Client: The target is the LOB domain of Arabidopsis thaliana LOB domain-containing protein 39: MSCNGCRVLRKGCSETCILRPCLQWIESAESQGHATVFVAKFFGRAGLMSFISSVPELQRPALFQSLLFEACGRTVNPVNGAVGMLWTRNWHVCQAAVETVLRGGTL

The starting antibody Fv, numbered sequentially along its heavy (HC) and light (LC) chains, is: VH: QVQLQESGAGLVKPSETLSLTCGVAGGSIFLSIFSWIRQPPGKGLEWIGEIELFGKTNYNPSLKSRVTISVDTSKSQFSLKLSSVTAADTAVYYCARIDLLSESGQMFSYWGQGTLVTVSS VL: DIQMTQSPSILSASVGDRVTITCRASQSGNIAIAWYQQKPGKAPTLVIYDATNLYSGVPSRFSGTESGTEFTLTISSLQPDDFATYYCQQRRSFRLTFGQGTKLEIK

Predicted starting complex, target first:
Amino acid sequence: MSCNGCRVLRKGCSETCILRPCLQWIESAESQGHATVFVAKFFGRAGLMSFISSVPELQRPALFQSLLFEACGRTVNPVNGAVGMLWTRNWHVCQAAVETVLRGGTL
Amino acid sequence: QVQLQESGAGLVKPSETLSLTCGVAGGSIFLSIFSWIRQPPGKGLEWIGEIELFGKTNYNPSLKSRVTISVDTSKSQFSLKLSSVTAADTAVYYCARIDLLSESGQMFSYWGQGTLVTVSS
Amino acid sequence: DIQMTQSPSILSASVGDRVTITCRASQSGNIAIAWYQQKPGKAPTLVIYDATNLYSGVPSRFSGTESGTEFTLTISSLQPDDFATYYCQQRRSFRLTFGQGTKLEIK
Repeated sequence: MSCNGCRVLRKGCSETCILRPCLQWIESAESQGHATVFVAKFFGRAGLMSFISSVPELQRPALFQSLLFEACGRTVNPVNGAVGMLWTRNWHVCQAAVETVLRGGTL
Repeated sequence: QVQLQESGAGLVKPSETLSLTCGVAGGSIFLSIFSWIRQPPGKGLEWIGEIELFGKTNYNPSLKSRVTISVDTSKSQFSLKLSSVTAADTAVYYCARIDLLSESGQMFSYWGQGTLVTVSS
Repeated sequence: DIQMTQSPSILSASVGDRVTITCRASQSGNIAIAWYQQKPGKAPTLVIYDATNLYSGVPSRFSGTESGTEFTLTISSLQPDDFATYYCQQRRSFRLTFGQGTKLEIK
């Protein structure tokens, strides 16, 4: 069975899928799809898979989370991204953007 | 629980490069900002620089020309190189972590135990 | 650059005393301040984050305030474990600065 990420990307998926473990921290199947589409749109599908494959398996879920935060951060603050919101005491704005994407909303 | 451990040579000759590694155990190197911070014996804390999400670095302007911070994601390590050292670079060197998901995530809640580096002939 | 001026440099006090340590930033703005405690031979530990928030596990006798460019750390009734060096730390414009430190000594 294809994972929710591979399904929305329209790519093949197997028991050795590197994307499936990255999404497990996201409770709902719909939110897993929303996050995957958004991150893949921002970094490119090839870029996303390259990032994931370049790190040890145990690090991949946290890497995906970091990619989501960075994509959201750069969408809301194009100049300085997620870390820029940290420095201005606006990290909650970055967190809210992530929640919006998970719900399928528009930034 | 995340643990940070500094390692590297404790003695460096003047004009050479100080090189340290921080190993990260019990957690992820992602969703984090890592810094190097030093403390000369009997003196205060000085921030050297940081490495942000996906490898972007910010350095203390007073050290910027001599500092390189990098990350090796395959080994869960980040490192410091400080070139052209003098006796003034003798200090305890700490690695420290900001966890972006915690409520204290804007501040250093995780520190290594520190390692003394002496610059001496 | 933002400079942090911490005072006093040395503070002598007795168990049970109320003490206050001050940091002043050279510029106003939305500045996130932390306070750290450091004992000899040990790494610093976080006491207060975001100017007023007590870090988990820190005794309630510690408190922080923020007013303009002035930030304080107060210990309402000193205990033997509180004799240490304290540092404020701020971050702004992709720079991080520590105060000079306050050594809190037993009288």

Consultant: Every structure and every effect on binding discussed here is predicted by computation rather than measured.

Client: The first step combines HC G105R, HC Q106R and LC S93G. How does it fare?

Consultant: It slightly outperforms the start in silico and becomes the running best. HC R105 reaches target L86 and W91, where glycine has no steady contact. HC R106 keeps glutamine's contact with target L86 and adds W87 and R89, despite the latter's like charge. LC G93 just grazes target W87. The long arginine chains may help by covering nonpolar surface, but no change is isolated.

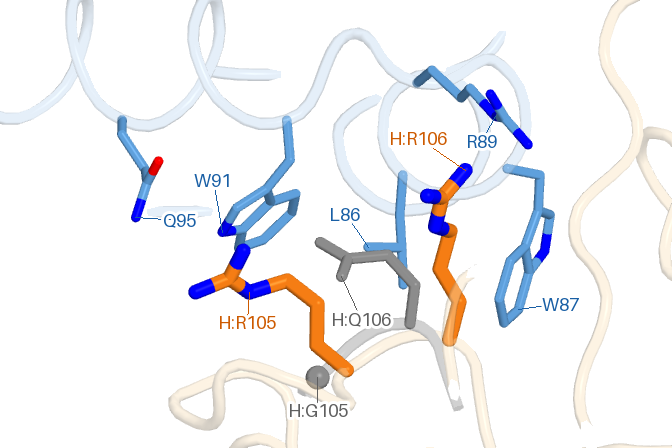
HC Q106R and HC G105R by target L86, W87, R89 and W91, with old side chains gray, new ones orange and target residues blue. Dashes in these pictures mark polar contacts in a single prediction; the text goes by what most predictions agree on, which may be fewer bonds.

Client: What about HC E50V with HC R106V?

Consultant: The pair slightly underperforms the running best in silico and is dropped. HC V50 meets target W87 more fully than glutamate does, but HC V106 loses target W87 and R89 and only brushes L86. Valine may be too short there.

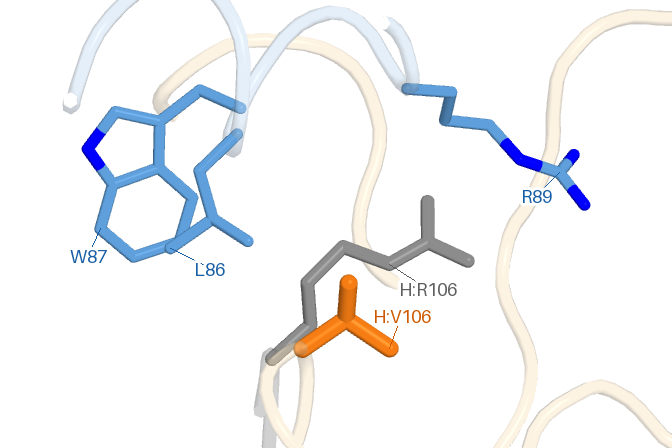
HC R106V beside target L86, W87 and R89.

Client: And HC R106Y alone?

Consultant: It ties in silico, so arginine stays. Tyrosine covers the same target residues, L86, W87 and R89, without the like charge. That suggests reach matters more than charge here.

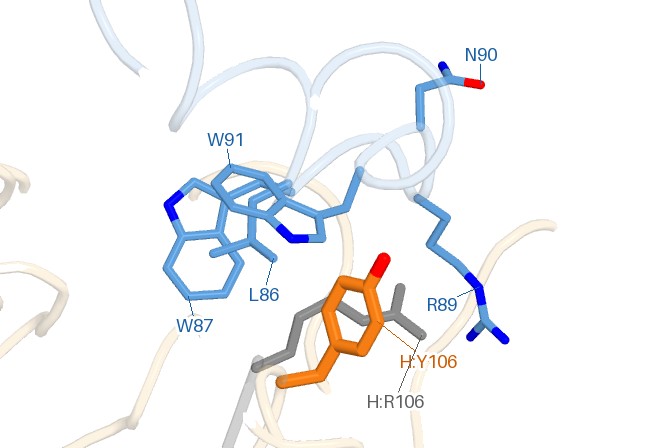
HC R106Y with target L86, W87 and R89.

Client: How do HC E52V and LC N30W do together?

Consultant: They match the running best in silico and are not kept. HC V52 touches target V83 just as glutamate does, while LC position 30 trades target T88 for R89. A salt bridge forms between HC K56 and target E70, but LC I31 loses its backbone hydrogen bond to target R89.

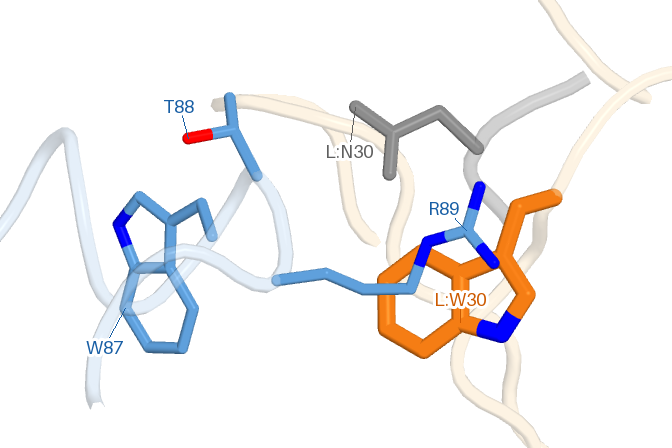
LC N30W near target W87, T88 and R89.

Client: What comes of HC L31N plus HC E52F?

Consultant: In silico, this step underperforms by a wide margin and is discarded. HC L31, in the first heavy-chain binding loop, lies against helical target residues A62, Q65 and S66; asparagine replaces that packing with hydrogen bonds to Q65 and S66. HC F52 keeps target V83 and adds W87, while HC F54 loses target F51 and E70. Either lost leucine packing or added bulk could be responsible.

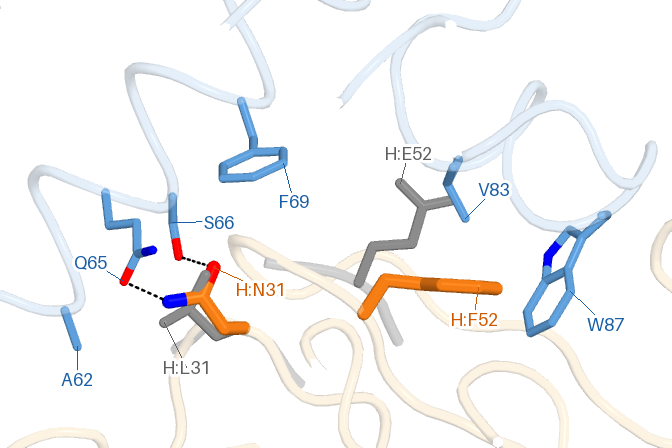
HC L31N and HC E52F with target A62, Q65, S66, V83 and W87.

Client: Take HC F54I, HC R105G and LC I31L.

Consultant: That combination underperforms in silico, leaving the running best unchanged. HC I54 exchanges target L63 for S66, and HC G105 gives up target W91 and nearly all contact with L86. LC L31 retains the backbone bond to target R89. The heavy-chain changes look the likelier causes, though they cannot be separated.

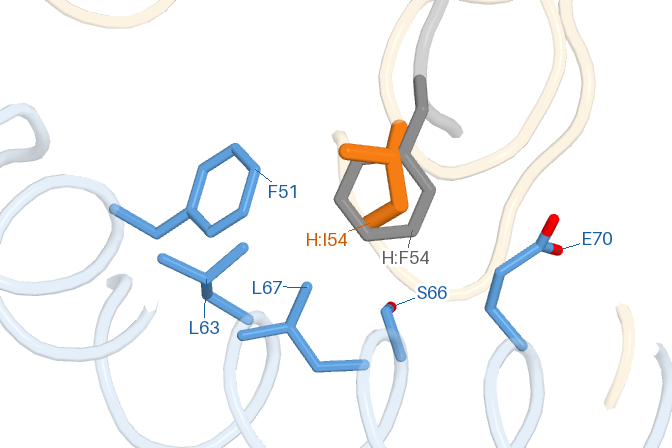
HC F54I among target F51, L63, S66, L67 and E70.

Client: What does HC L53F do?

Consultant: It outperforms the running best slightly in silico and is carried forward. This residue in the second heavy-chain loop rests against target S66 both before and after, so the contacts do not explain the gain.

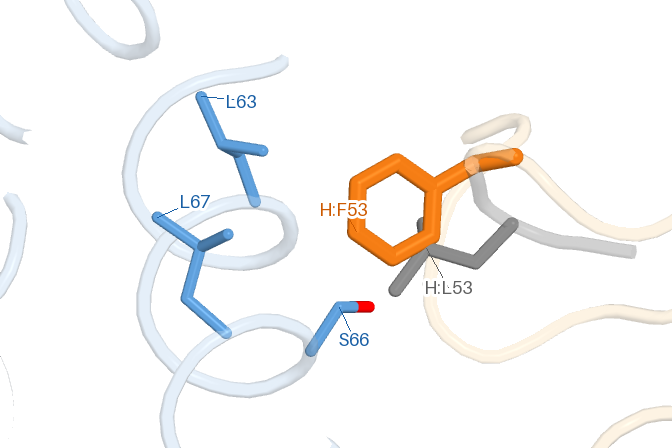
HC L53F beside target L63, S66 and L67.

Client: And HC F30Y with HC E52M?

Consultant: They underperform heavily in silico, and neither is kept. HC F30 sits against target V55, Q59, A62 and L63; tyrosine loses V55 and picks up S66. HC M52 still touches target V83, but HC E50 loses its hold on target W87. A hydroxyl may suit the largely nonpolar patch poorly, although methionine could share the blame.

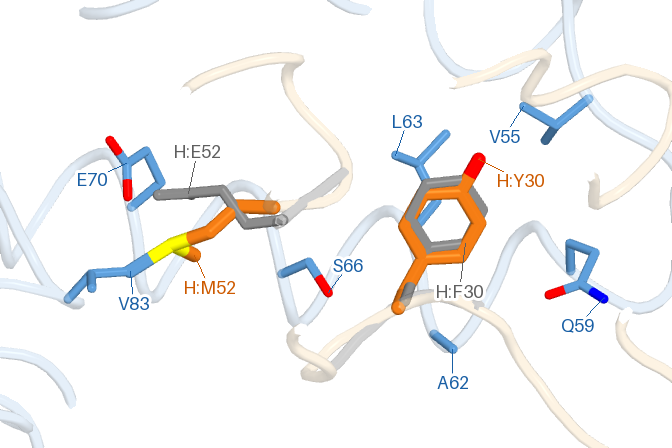
HC F30Y and HC E52M with target V55, Q59, A62, L63, S66 and V83.

Client: How does HC R106F compare?

Consultant: It comes out level in silico, and arginine remains. The ring spans target L86, W87 and R89, as arginine and tyrosine do, again suggesting that a large side chain suffices. Elsewhere, LC D50 gains a salt bridge to target R89, while hydrogen bonds to target Q59 are lost.

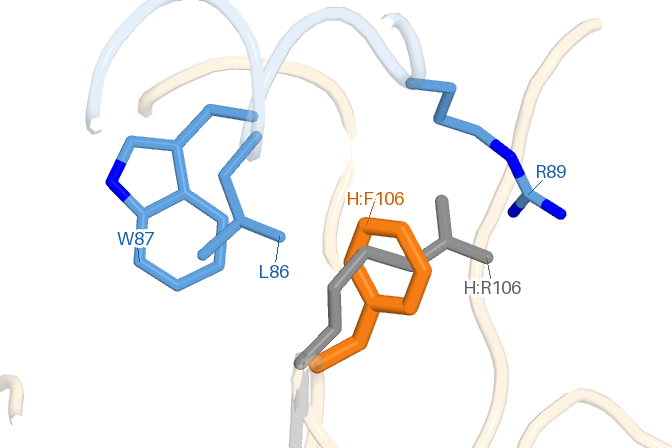
HC R106F next to target L86, W87 and R89.

Client: What happens with HC R105P?

Consultant: There is no appreciable difference in silico, so it is not adopted. Proline keeps target L86 but loses W91, which gains a backbone hydrogen bond from HC L100. Arginine's own contact with that tryptophan therefore seems dispensable.

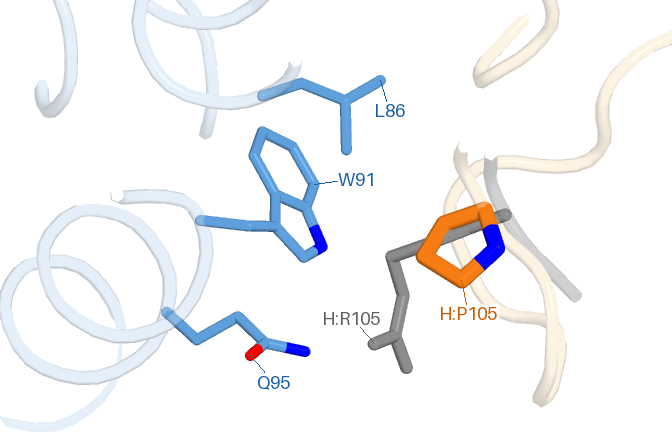
HC R105P near target L86, W91 and Q95.

Client: And HC F54A?

Consultant: Alanine underperforms in silico and is set aside. Phenylalanine lies against L67 and E70 on a target helix, whereas the methyl group makes no lasting contact. Because this is a lone change, it is good evidence that the position needs enough side chain to reach the helix.

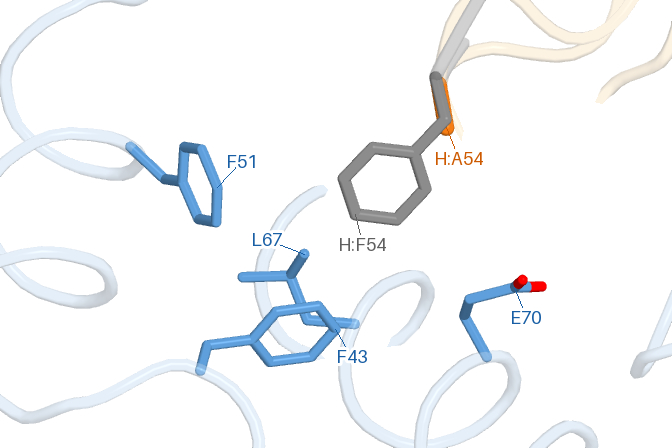
HC F54A with target F43, F51, L67 and E70.

Client: What about HC E50F, HC I98F and HC L100S together?

Consultant: This design greatly underperforms the running best in silico and is dropped. Both new rings touch target W87, but the hydrogen bond from HC E50 disappears. HC S100 contacts target L86 in place of W91. Farther off, the first heavy-chain loop loses contacts with target Q59 and V55. Crowding around target W87 may shift the binder, though no single change can be blamed.

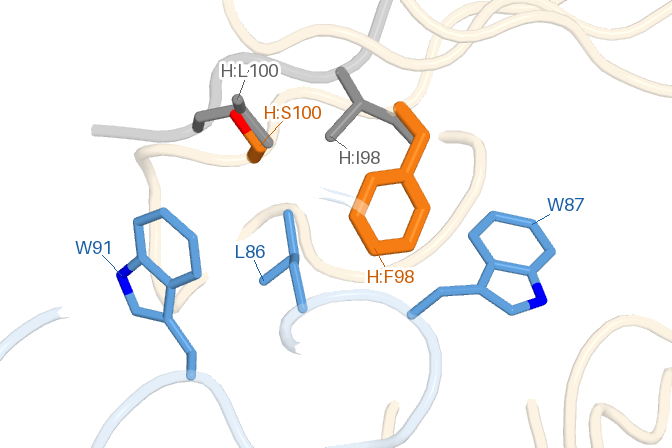
HC I98F and HC L100S by target L86, W87 and W91.

Client: How about HC I29Y with HC L31T?

Consultant: The result underperforms sharply in silico, so the running best stands. HC Y29 preserves the backbone bond to target Q59. HC T31 keeps only target A62, losing Q65 and S66, including the backbone bond to S66. Both steps that replace HC L31 fare badly, which points to leucine's fit, although each includes another change.

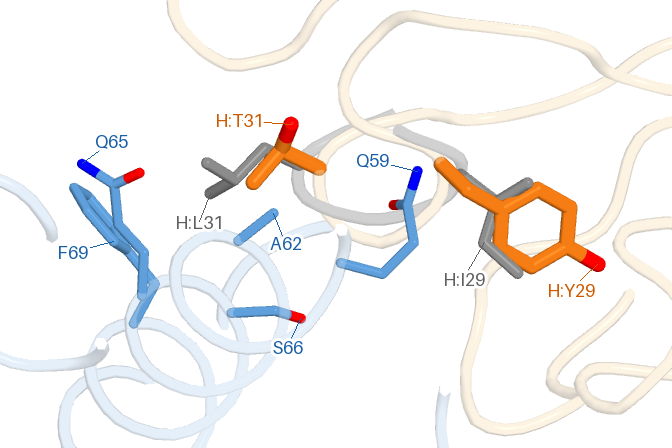
HC L31T and HC I29Y with target Q59, A62, Q65 and S66.

Client: What is the effect of LC N30D?

Consultant: It is neutral in silico and is not retained. Aspartate touches target R89 as asparagine does. Opposite charges might be expected to help, but no salt bridge between them appears.

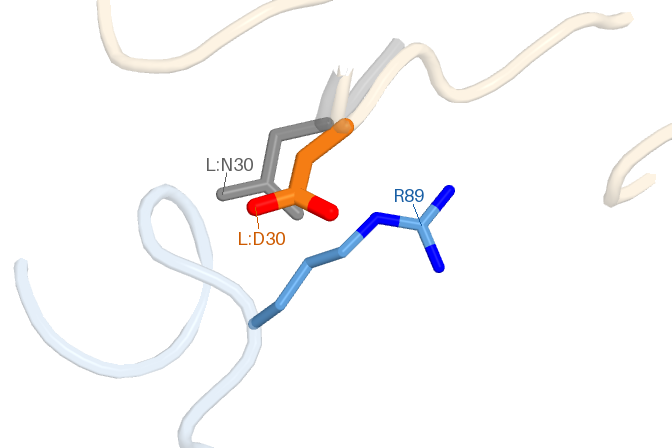
LC N30D beside target R89.

Client: And HC F54K combined with HC R106Y?

Consultant: Together they underperform in silico and are left behind. HC K54 keeps target E70 but loses L67, and HC Y106 keeps target L86 and R89 but loses W87. Since tyrosine alone ties in an earlier background, lysine is the likelier cause, perhaps because its charged tip suits the target's leucine poorly.

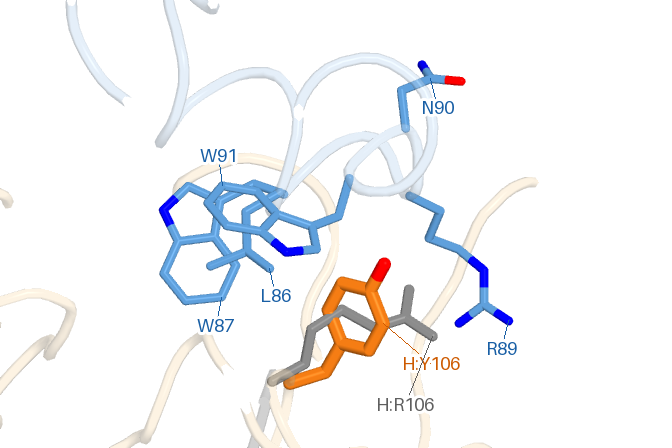
HC R106Y near target L86, W87, R89 and W91.

Client: What do HC L100I and LC A32I give?

Consultant: A design that outperforms in silico and becomes the running best. HC I100, in the third heavy-chain loop, keeps target W91 and adds L86. LC I32, in the first light-chain loop, reaches target W87 and R89, where alanine has no steady contact. HC R106 also gains a hydrogen bond to the backbone of target L86, though HC E50 loses target W87. Fuller nonpolar packing plausibly explains the gain, which belongs to the pair.

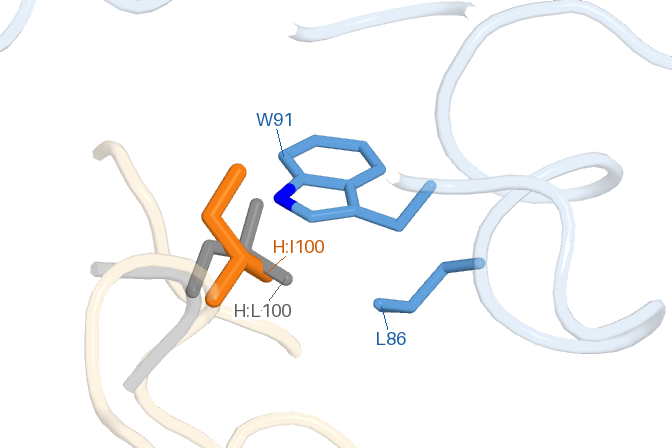
HC L100I with target L86 and W91.

Client: How do HC E52D and LC I31L fare?

Consultant: They draw level with the running best in silico and are not carried forward. The shorter acid still touches target V83. LC position 31 bonds to target R89 through its backbone, which leucine supplies as readily as isoleucine.

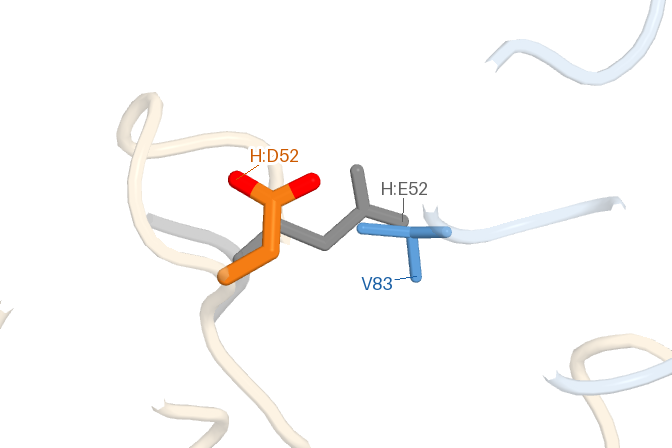
HC E52D beside target V83.

Client: What about HC I100L with LC I32Q?

Consultant: This pair underperforms in silico, so both isoleucines stay. HC L100 holds target W91 but loses L86. LC Q32 still touches target R89, but swaps packing against W87 for a hydrogen bond to its backbone. HC R106 also loses its bond to target L86. The new polar contact apparently does not repay those losses.

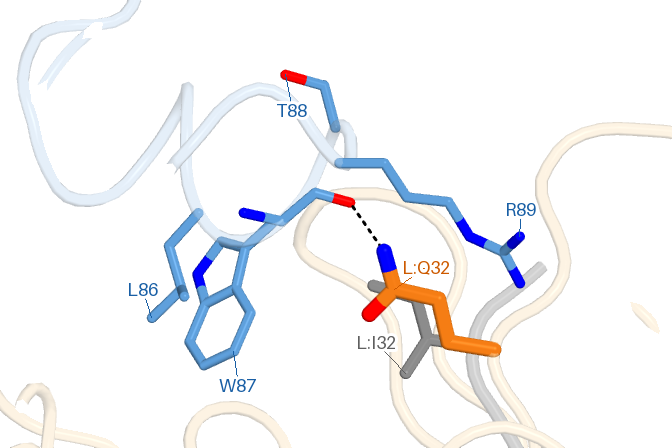
LC I32Q near target L86, W87, T88 and R89.

Client: And HC F54M?

Consultant: Methionine performs about equally in silico, and phenylalanine stays. It keeps target L67 and E70 and trades L63 and S66 for F51. A long, flexible nonpolar chain seems able to stand in for the ring.

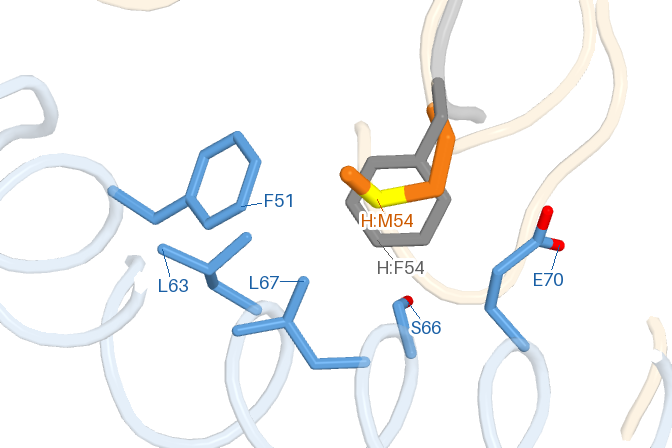
HC F54M among target F51, L63, S66, L67 and E70.

Client: Which design is best overall?

Consultant: The one carrying HC L53F, HC L100I, HC G105R, HC Q106R, LC A32I and LC S93G. It far outperforms the start in silico, and its interface is predicted with confidence.

Its sequence is: VH: QVQLQESGAGLVKPSETLSLTCGVAGGSIFLSIFSWIRQPPGKGLEWIGEIEFFGKTNYNPSLKSRVTISVDTSKSQFSLKLSSVTAADTAVYYCARIDILSESRRMFSYWGQGTLVTVSS VL: DIQMTQSPSILSASVGDRVTITCRASQSGNIIIAWYQQKPGKAPTLVIYDATNLYSGVPSRFSGTESGTEFTLTISSLQPDDFATYYCQQRRGFRLTFGQGTKLEIK

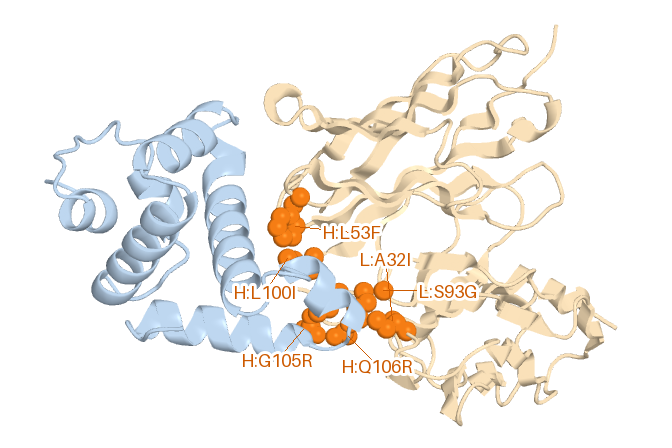
The whole final complex, with the target pale blue, the binder pale orange and side chains that differ from the start as orange spheres.

Client: What does this target want from a binder?

Consultant: The predictions favor nonpolar coverage of two mostly helical patches. On target V55 through E70, they favor HC F30 and HC L31, judging from paired changes, with a slight preference for phenylalanine at HC 53. HC 54 does best with a large nonpolar residue, phenylalanine or methionine.

On target V83 through W91, they favor isoleucine at HC 100 and LC 32 together, and a large side chain at HC 106, whether arginine, tyrosine or phenylalanine. HC 105 accepts arginine or proline, and LC 30 appears tolerant.

They disfavor alanine at HC 54, and probably lysine. With less certainty, because the changes come in groups, they argue against polar replacements at HC 30, HC 31, HC 100 and LC 32, and against bulky replacements at HC 50, HC 52 and HC 98. Above all, they favor keeping close nonpolar packing over trading it for hydrogen bonds.